Q: The target is a Nudix hydrolase domain-containing protein from Gammaproteobacteria.

Target sequence: MRTRRSARLLILNASHNLLLFRFVHTQDALAGHAYWATPGGGVEEGESFEQAALRELYEETGIRRNDPGPSRRERCFVMTLPSGERVQAHERFFIINVSGDEIDTLGWSENEKSVIASYYWWSISALNATTETVYPDNLVEMLTSMDSDSSGK

Starting minibinder: QRRRGDLRVRQRSPREWDVTLDGTFYILRVLPDASAELSDPRRQATDRFADAEYVIRFLGARLERGYSPESARIHARLADEVREAARQ

Backbone model:
């Protein structure tokens, strides 16, 4: 089974709110679907997960870093692509702390411009209360498990 | 009637547990490097937590939505077992 690798970004501002992009599909096979998802994207041929994390961070937000830090969480799961091909998705999550809320969207591809409708900085309480579709699942619990390390004083 | 966040746990070995949370079955493993894996075999999905403490907190956070005193005691016992396994 083919492995499809991706880097995902948990981008947190000084208020500890998480950056999510809102995707709205109108012209492709997902037409009629809207959801929020973490920034990130596929690992390219010849690229490490860490290199993909930094590239996607810059492309999607304009933020430059030399080191994404260690991956705190990874997921492997089987998914079926629209083509009918079954792949093993392999995702690694990187925490990126930022001091402000400004992002630069000039680096978005034409495809990203066509499907990314907006972005928003979500608090934990807002994520817990929302009825909108948010990916990944269990995002509140994921963030809460990592944030507990900082509550030690 | 309000649904509870049901946690059921059975230790299979010093480093492996069967865990059922809200009707979903998982296999929890603590690895020699003190990381942990939580697997859902029916969905062929595995989450790896870089530190076994993170899986304890993750499961605890999921319980808060339907928390019962029994689930809290089960979680506390699991946490102790996981921490012990991570020290070895």

A: All structures and binding effects here are computer predictions, not measurements.

Q: With the starting design as the reference, what does F58K do in the binder's first helix?

A: The modelled interaction gets much weaker. Binder Phe58 lies against target Asn138, Glu141 and Met142, whereas the lysine candidate has no reliable bound arrangement. A flexible, charged chain probably cannot replace the ring's broad surface, even with a glutamate nearby.

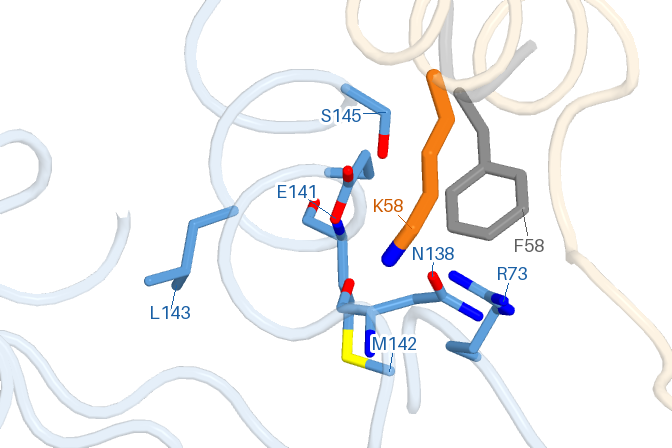
F58K overlaid on the earlier pose, with the old side chain gray, the new one orange and target residues, including Asn138, Glu141 and Met142, blue. Dashes in these pictures mark polar contacts in a single prediction; only those that persist from model to model count as bonds in the text.

Q: What about R48P/A50I, in the binder's fifth strand and the following loop?

A: This is a far poorer predicted binder, with no dependable placement. In the reference, binder Arg48 and Ala50 form backbone hydrogen bonds with target Glu74 and Arg72, respectively. Proline lacks an amide hydrogen and could disrupt that strand pairing, though the bulkier isoleucine may also contribute.

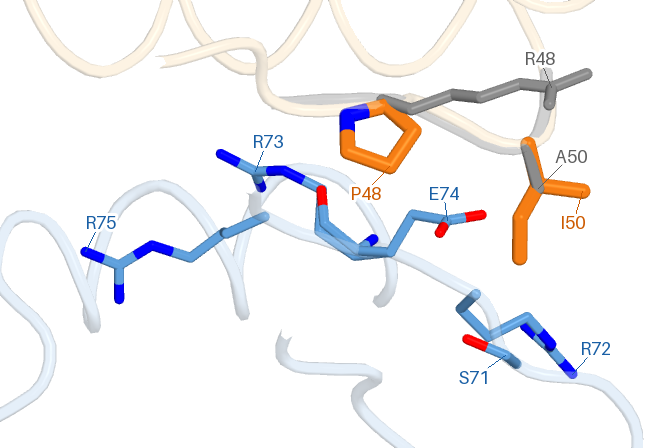
R48P/A50I overlaid on the earlier pose, beside target Arg72, Arg73 and Glu74.

Q: How does R62L, in the first helix, fare?

A: It is predicted to bind more tightly and becomes the reference. Binder Arg62 rests against target Glu141, while Leu62 touches both Glu141 and Asn138. A compact hydrophobic side chain seems to suit this spot, perhaps by fitting against the carbon portions of those polar residues.

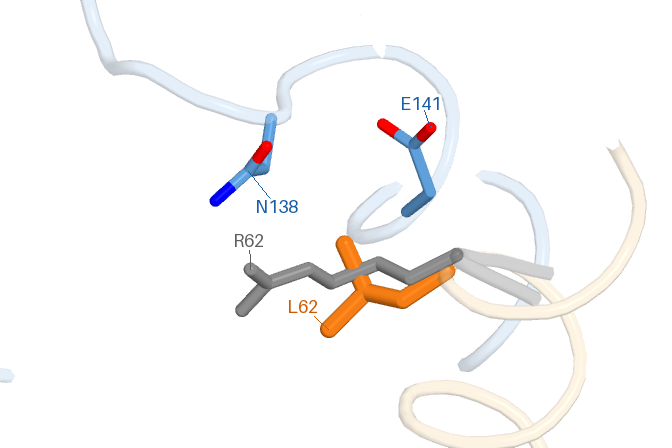
R62L beside target Asn138 and Glu141.

Q: What happens on adding A45Q/D51G/F58Y, spanning the strand, loop and helix?

A: The modelled interaction gets stronger, and all three are carried forward. Binder Gln45 keeps alanine's contact with target Phe77 and also reaches Arg75. Binder Tyr58 retains the ring's contacts with target Arg73, Asn138, Glu141 and Met142, adds Ser145, and hydrogen bonds to Asn138.

Binder position 51 has no persistent contact before or after, while binder Arg43 gains a salt bridge to target Asp137. The added reach of glutamine and tyrosine plausibly helps, but no single mutation can take the credit.

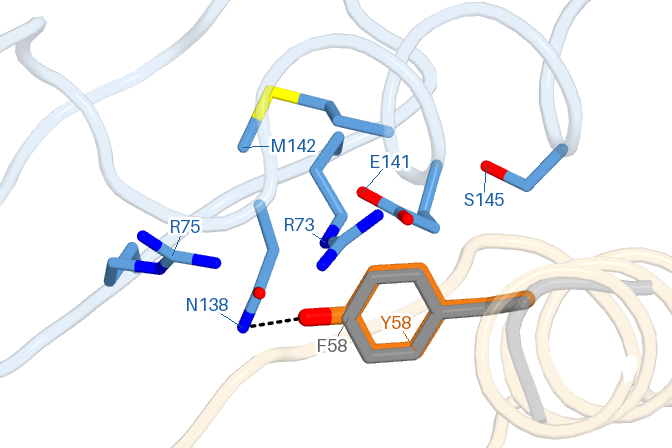
F58Y among target Arg73, Arg75, Asn138, Glu141, Met142 and Ser145.

Q: And R43N/D47E/Y54L, in a loop, the fifth strand and the first helix?

A: The combination is predicted to be very damaging. Binder Asn43 loses arginine's salt bridge to target Asp137. Binder Asp47 pairs with both target Arg73 and Arg75, but the longer Glu47 keeps only the Arg73 bridge and hydrogen bonds to target Asn138. Binder Tyr54 leans on target Arg72, whereas Leu54 only grazes the surface. Binder Gln45, Ala50 and Tyr58 also lose contacts, suggesting a general loosening.

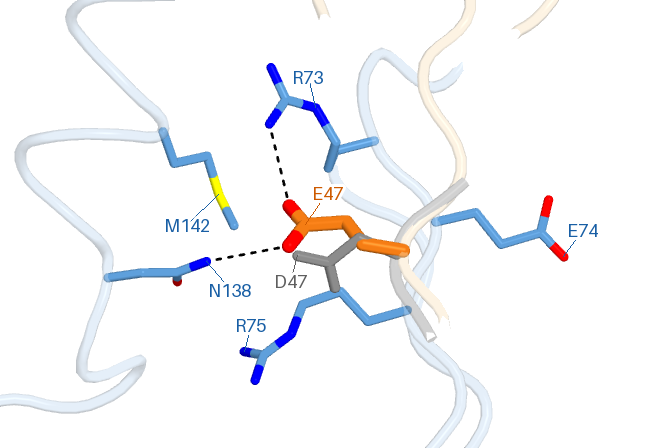
D47E near target Arg73, Arg75 and Asn138.

Q: What comes of the loop mutations D6G/A50S?

A: They are predicted to be advantageous, and this candidate becomes the reference. Binder position 6 makes no lasting contact either way, and Ser50 gives up alanine's contact with target Arg72. Binder Tyr54 trades Arg72 for packing and a hydrogen bond with target Asp147, while binder Asp47 loses its hold on target Arg73. These mixed changes do not clearly explain the gain.

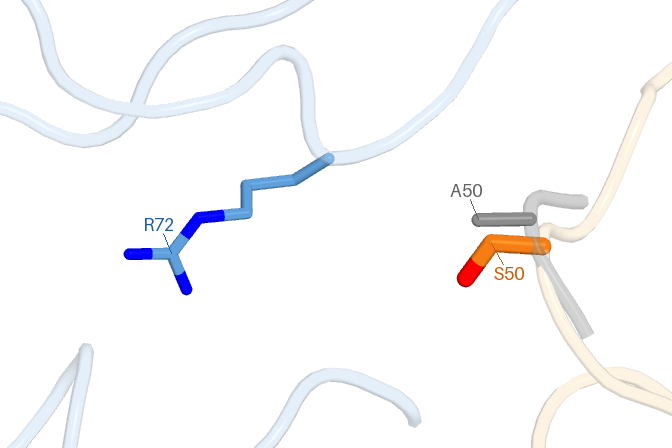
A50S beside target Arg72.

Q: How about D47N/R48Y, side by side in the fifth strand?

A: This candidate is predicted to bind far more weakly, and its position on the target is uncertain. In the reference, binder Asp47 forms a salt bridge with target Arg75, which neutral asparagine cannot do. Binder Arg48 bonds to target Glu74 through its backbone, as tyrosine could in principle. The lost charge is therefore a likely cause, though it is not isolated here.

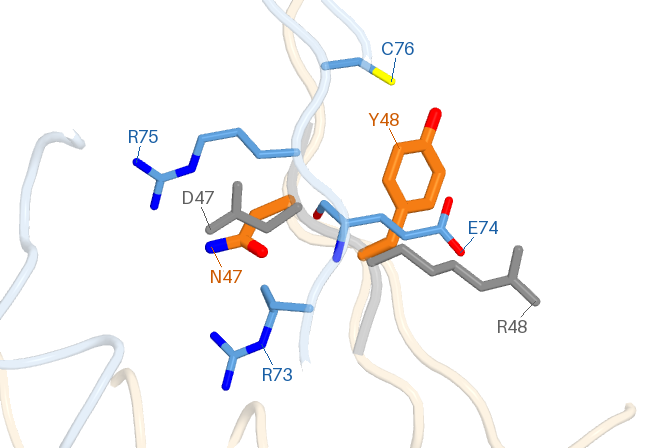
D47N/R48Y overlaid on the earlier pose, along target Arg73, Glu74, Arg75 and Cys76.

Q: What does R57W/L62H do in the first helix?

A: It makes the modelled interaction much weaker. Binder Trp57 still touches target Ser145 but loses arginine's salt bridge to Asp147. Binder His62 meets target Asn138 and Glu141 as leucine does, though with a more polar side chain. Hydrogen bonds from binder Tyr54 to target Asp147 and binder Tyr58 to target Arg75 also disappear. Retained packing apparently cannot make up for the missing polar links.

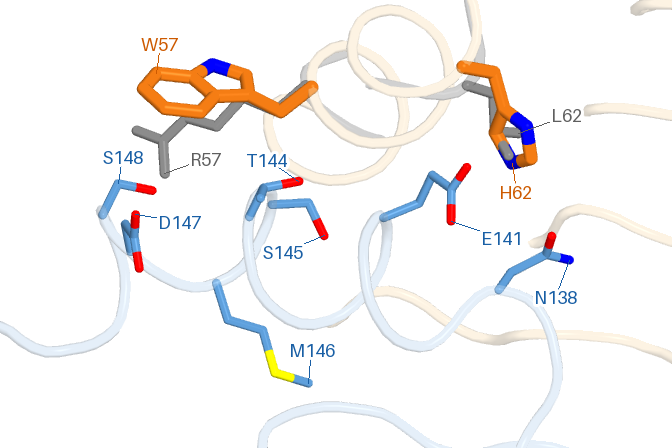
R57W/L62H with target Asn138, Glu141, Ser145 and Asp147.

Q: What if the strand and helix change together, in Q45V/T46F/L62G?

A: The result is a much poorer predicted binder, without a trustworthy complex. In the reference, binder Gln45 lies against target Arg75 and Phe77, binder Thr46 pairs backbones with target Cys76, and binder Leu62 covers target Asn138 and Glu141. Glycine removes that last side chain and may destabilize the helix, while phenylalanine could crowd the paired strands.

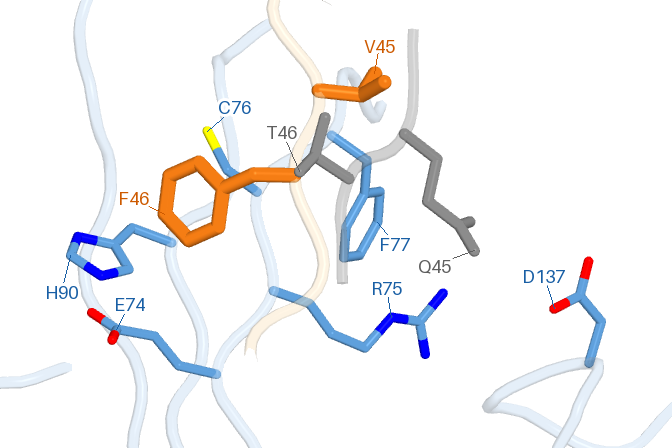
Q45V/T46F near target Arg75, Cys76 and Phe77.

Q: And Q45V/Y58D/L78F, which also alters the second helix?

A: Predicted binding is far weaker, and no convincing bound structure emerges. Binder Leu78 has no stable target contact in the reference, whereas Gln45 and Tyr58 both sit in the interface. Losing the tyrosine ring and its hydrogen bonds to target Arg75 and Asn138 looks costly, but this candidate alone cannot apportion the effect.

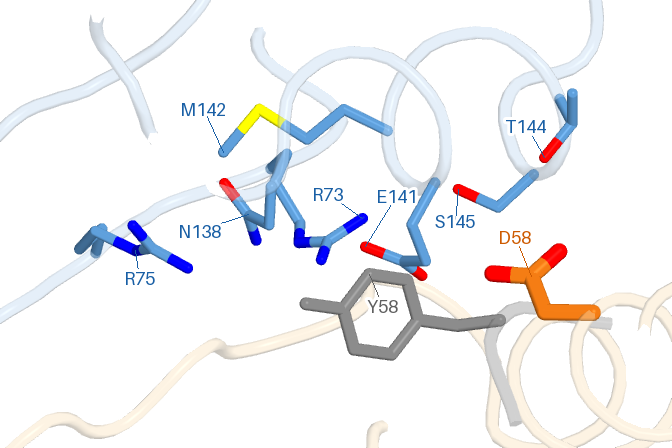
Y58D among target Arg75, Asn138, Glu141 and Met142.

Q: What does Q45V do alone?

A: It is predicted to bind more weakly, though the drop is smaller than in either combination. Binder Val45 still touches target Arg75 and Phe77. Elsewhere, binder Gln44 loses target Val78 and binder Tyr54 loses target Asp147, while binder Asp47 regains its bridge to target Arg73 and binder Ser50 pairs backbones with target Arg72. The short, branched side chain may shift how the binder sits.

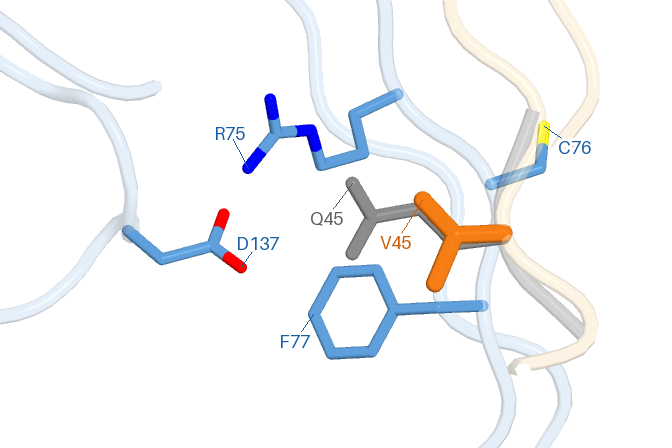
Q45V beside target Arg75, Cys76, Phe77 and Asp137.

Q: And Y58D by itself?

A: That mutation is predicted to be severely damaging, enough alone to leave the binder without a reliable placement. Binder Tyr58 spreads over target Asn138, Glu141, Met142 and Ser145. Aspartate offers much less surface and puts a negative charge near Glu141. Since lysine also fares badly here, the missing ring probably matters beyond the sign of the charge.

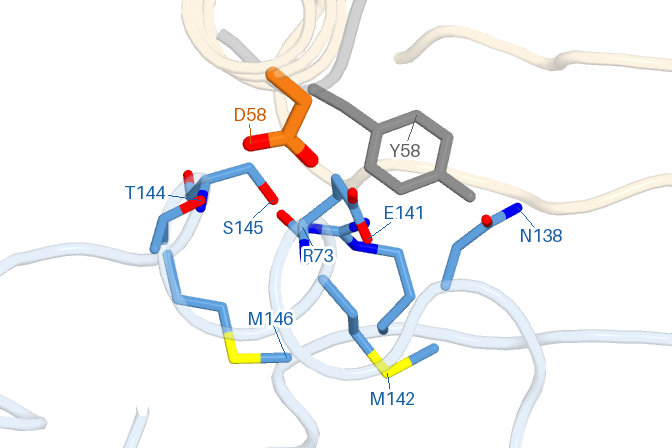
Y58D overlaid on the earlier pose, near target Asn138, Glu141, Met142 and Ser145.

Q: How does Q44Y/D47H/Y54R, in the fifth strand and first helix, compare with the reference?

A: Its modelled interaction is far weaker, and its new contacts cannot be assigned with confidence. The mutations replace binder Gln44 against target Val78, binder Asp47 against target Arg75, and binder Tyr54 against target Asp147. Histidine lacks the negative charge that complements Arg75, although any of the three could contribute.

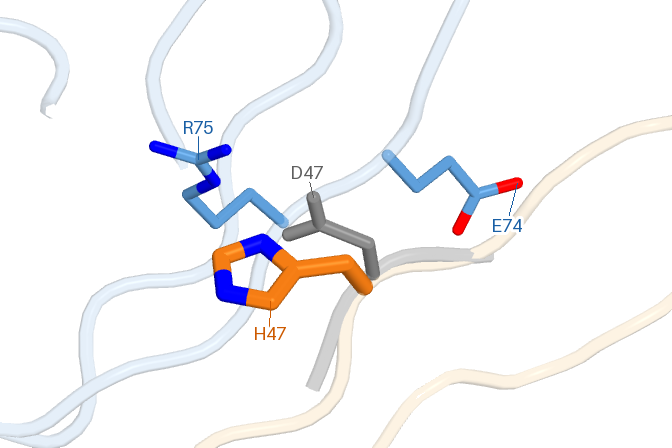
D47H overlaid on the earlier pose, beside target Glu74 and Arg75.

Q: What about F49H, in the fifth strand?

A: It gives a much poorer predicted binder with no well-defined docking position. Binder Phe49 lies against target Arg73, and aromatic faces generally pair well with arginine. The smaller, more polar histidine may serve that role poorly or give less support to the binder's own fold.

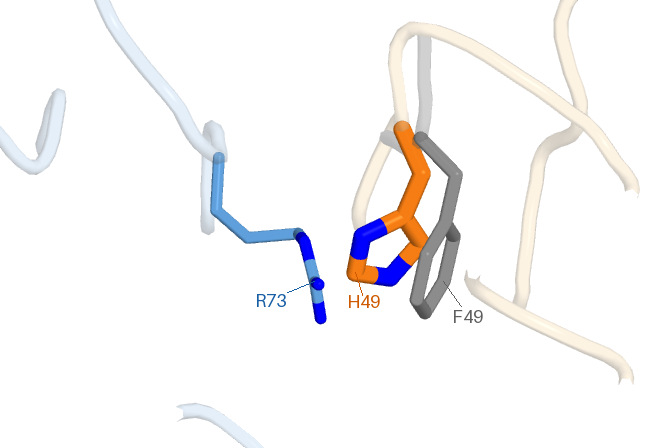
F49H overlaid on the earlier pose, beside target Arg73.

Q: What is the effect of D47G, in the same strand?

A: The modelled interaction weakens sharply, leaving no credible bound arrangement. Glycine removes the side chain with which binder Asp47 touches target Arg75 and forms a salt bridge, and it may also loosen the strand. This shows that position 47 matters on its own in the predictions, without separating charge from backbone effects.

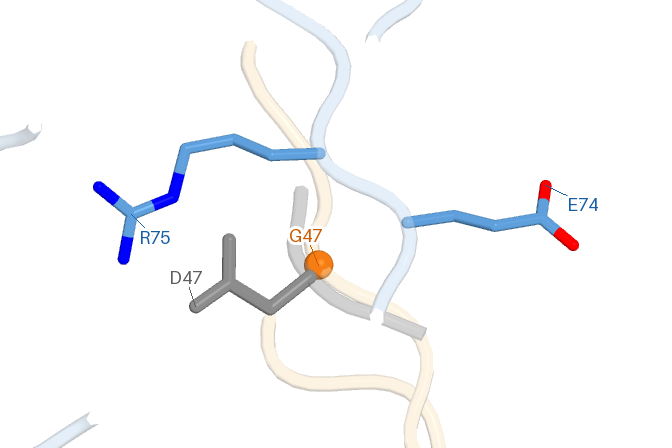
D47G overlaid on the earlier pose, next to target Glu74 and Arg75.

Q: And Y58N/L62D, a turn apart in the first helix?

A: The pair is predicted to be highly damaging, and the complex is too uncertain to interpret. In the reference, binder Tyr58 and Leu62 both press against target Asn138 and Glu141. Small polar replacements probably give up much of that packing, and binder Asp62 may repel target Glu141.

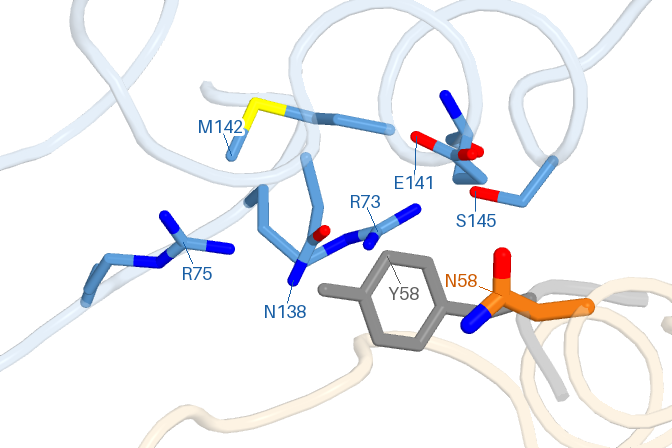
Y58N overlaid on the earlier pose, among target Arg75, Asn138, Glu141 and Met142.

Q: Which design comes out best overall?

A: It is the reference carrying D6G/A45Q/A50S/D51G/F58Y/R62L. It is predicted to bind far more tightly than the starting design, with a confidently modelled interface.

Its sequence: QRRRGGLRVRQRSPREWDVTLDGTFYILRVLPDASAELSDPRRQQTDRFSGAEYVIRYLGALLERGYSPESARIHARLADEVREAARQ

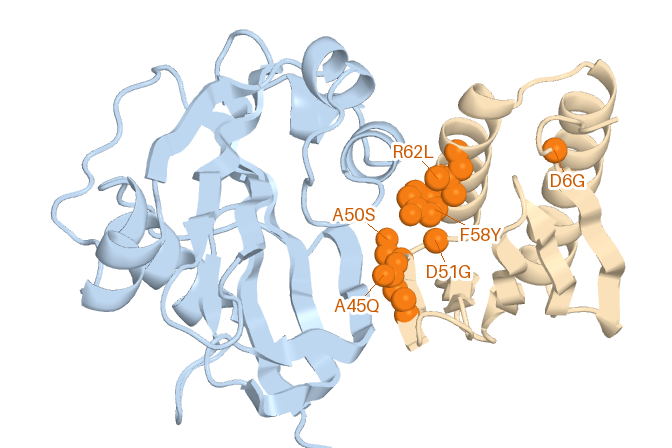
The whole final complex, with the target pale blue, the binder pale orange and side chains that differ from the start as orange spheres.

Q: What does this target want from a binder?

A: The predictions favor a strand and a helix working together. In the strand, binder positions 46 and 48 pair backbones with target Cys76 and Glu74. The favored side chains are glutamine at 45 against target Arg75 and Phe77, aspartate at 47 to complement Arg75, and phenylalanine at 49 against target Arg73. Nearby, binder Arg43 and Gln44 meet target Asp137 and Val78, though neither is mutated alone.

On the helix, the predictions favor an aromatic ring at 58 over target Asn138, Glu141 and Met142, with tyrosine adding hydrogen bonds, and leucine beside it at 62. Binder Tyr54 and Arg57 supply polar partners for target Asp147, while binder Ala61 touches target Glu141 and binder Arg65 balances its charge.

The predictions argue against lysine or aspartate at 58, glycine at 47, histidine at 49 and valine at 45. With less certainty, because the mutations come in combinations, they also disfavor proline in the pairing strand, other replacements for Asp47, losing Tyr54 or Arg57, and glycine, histidine or aspartate at 62.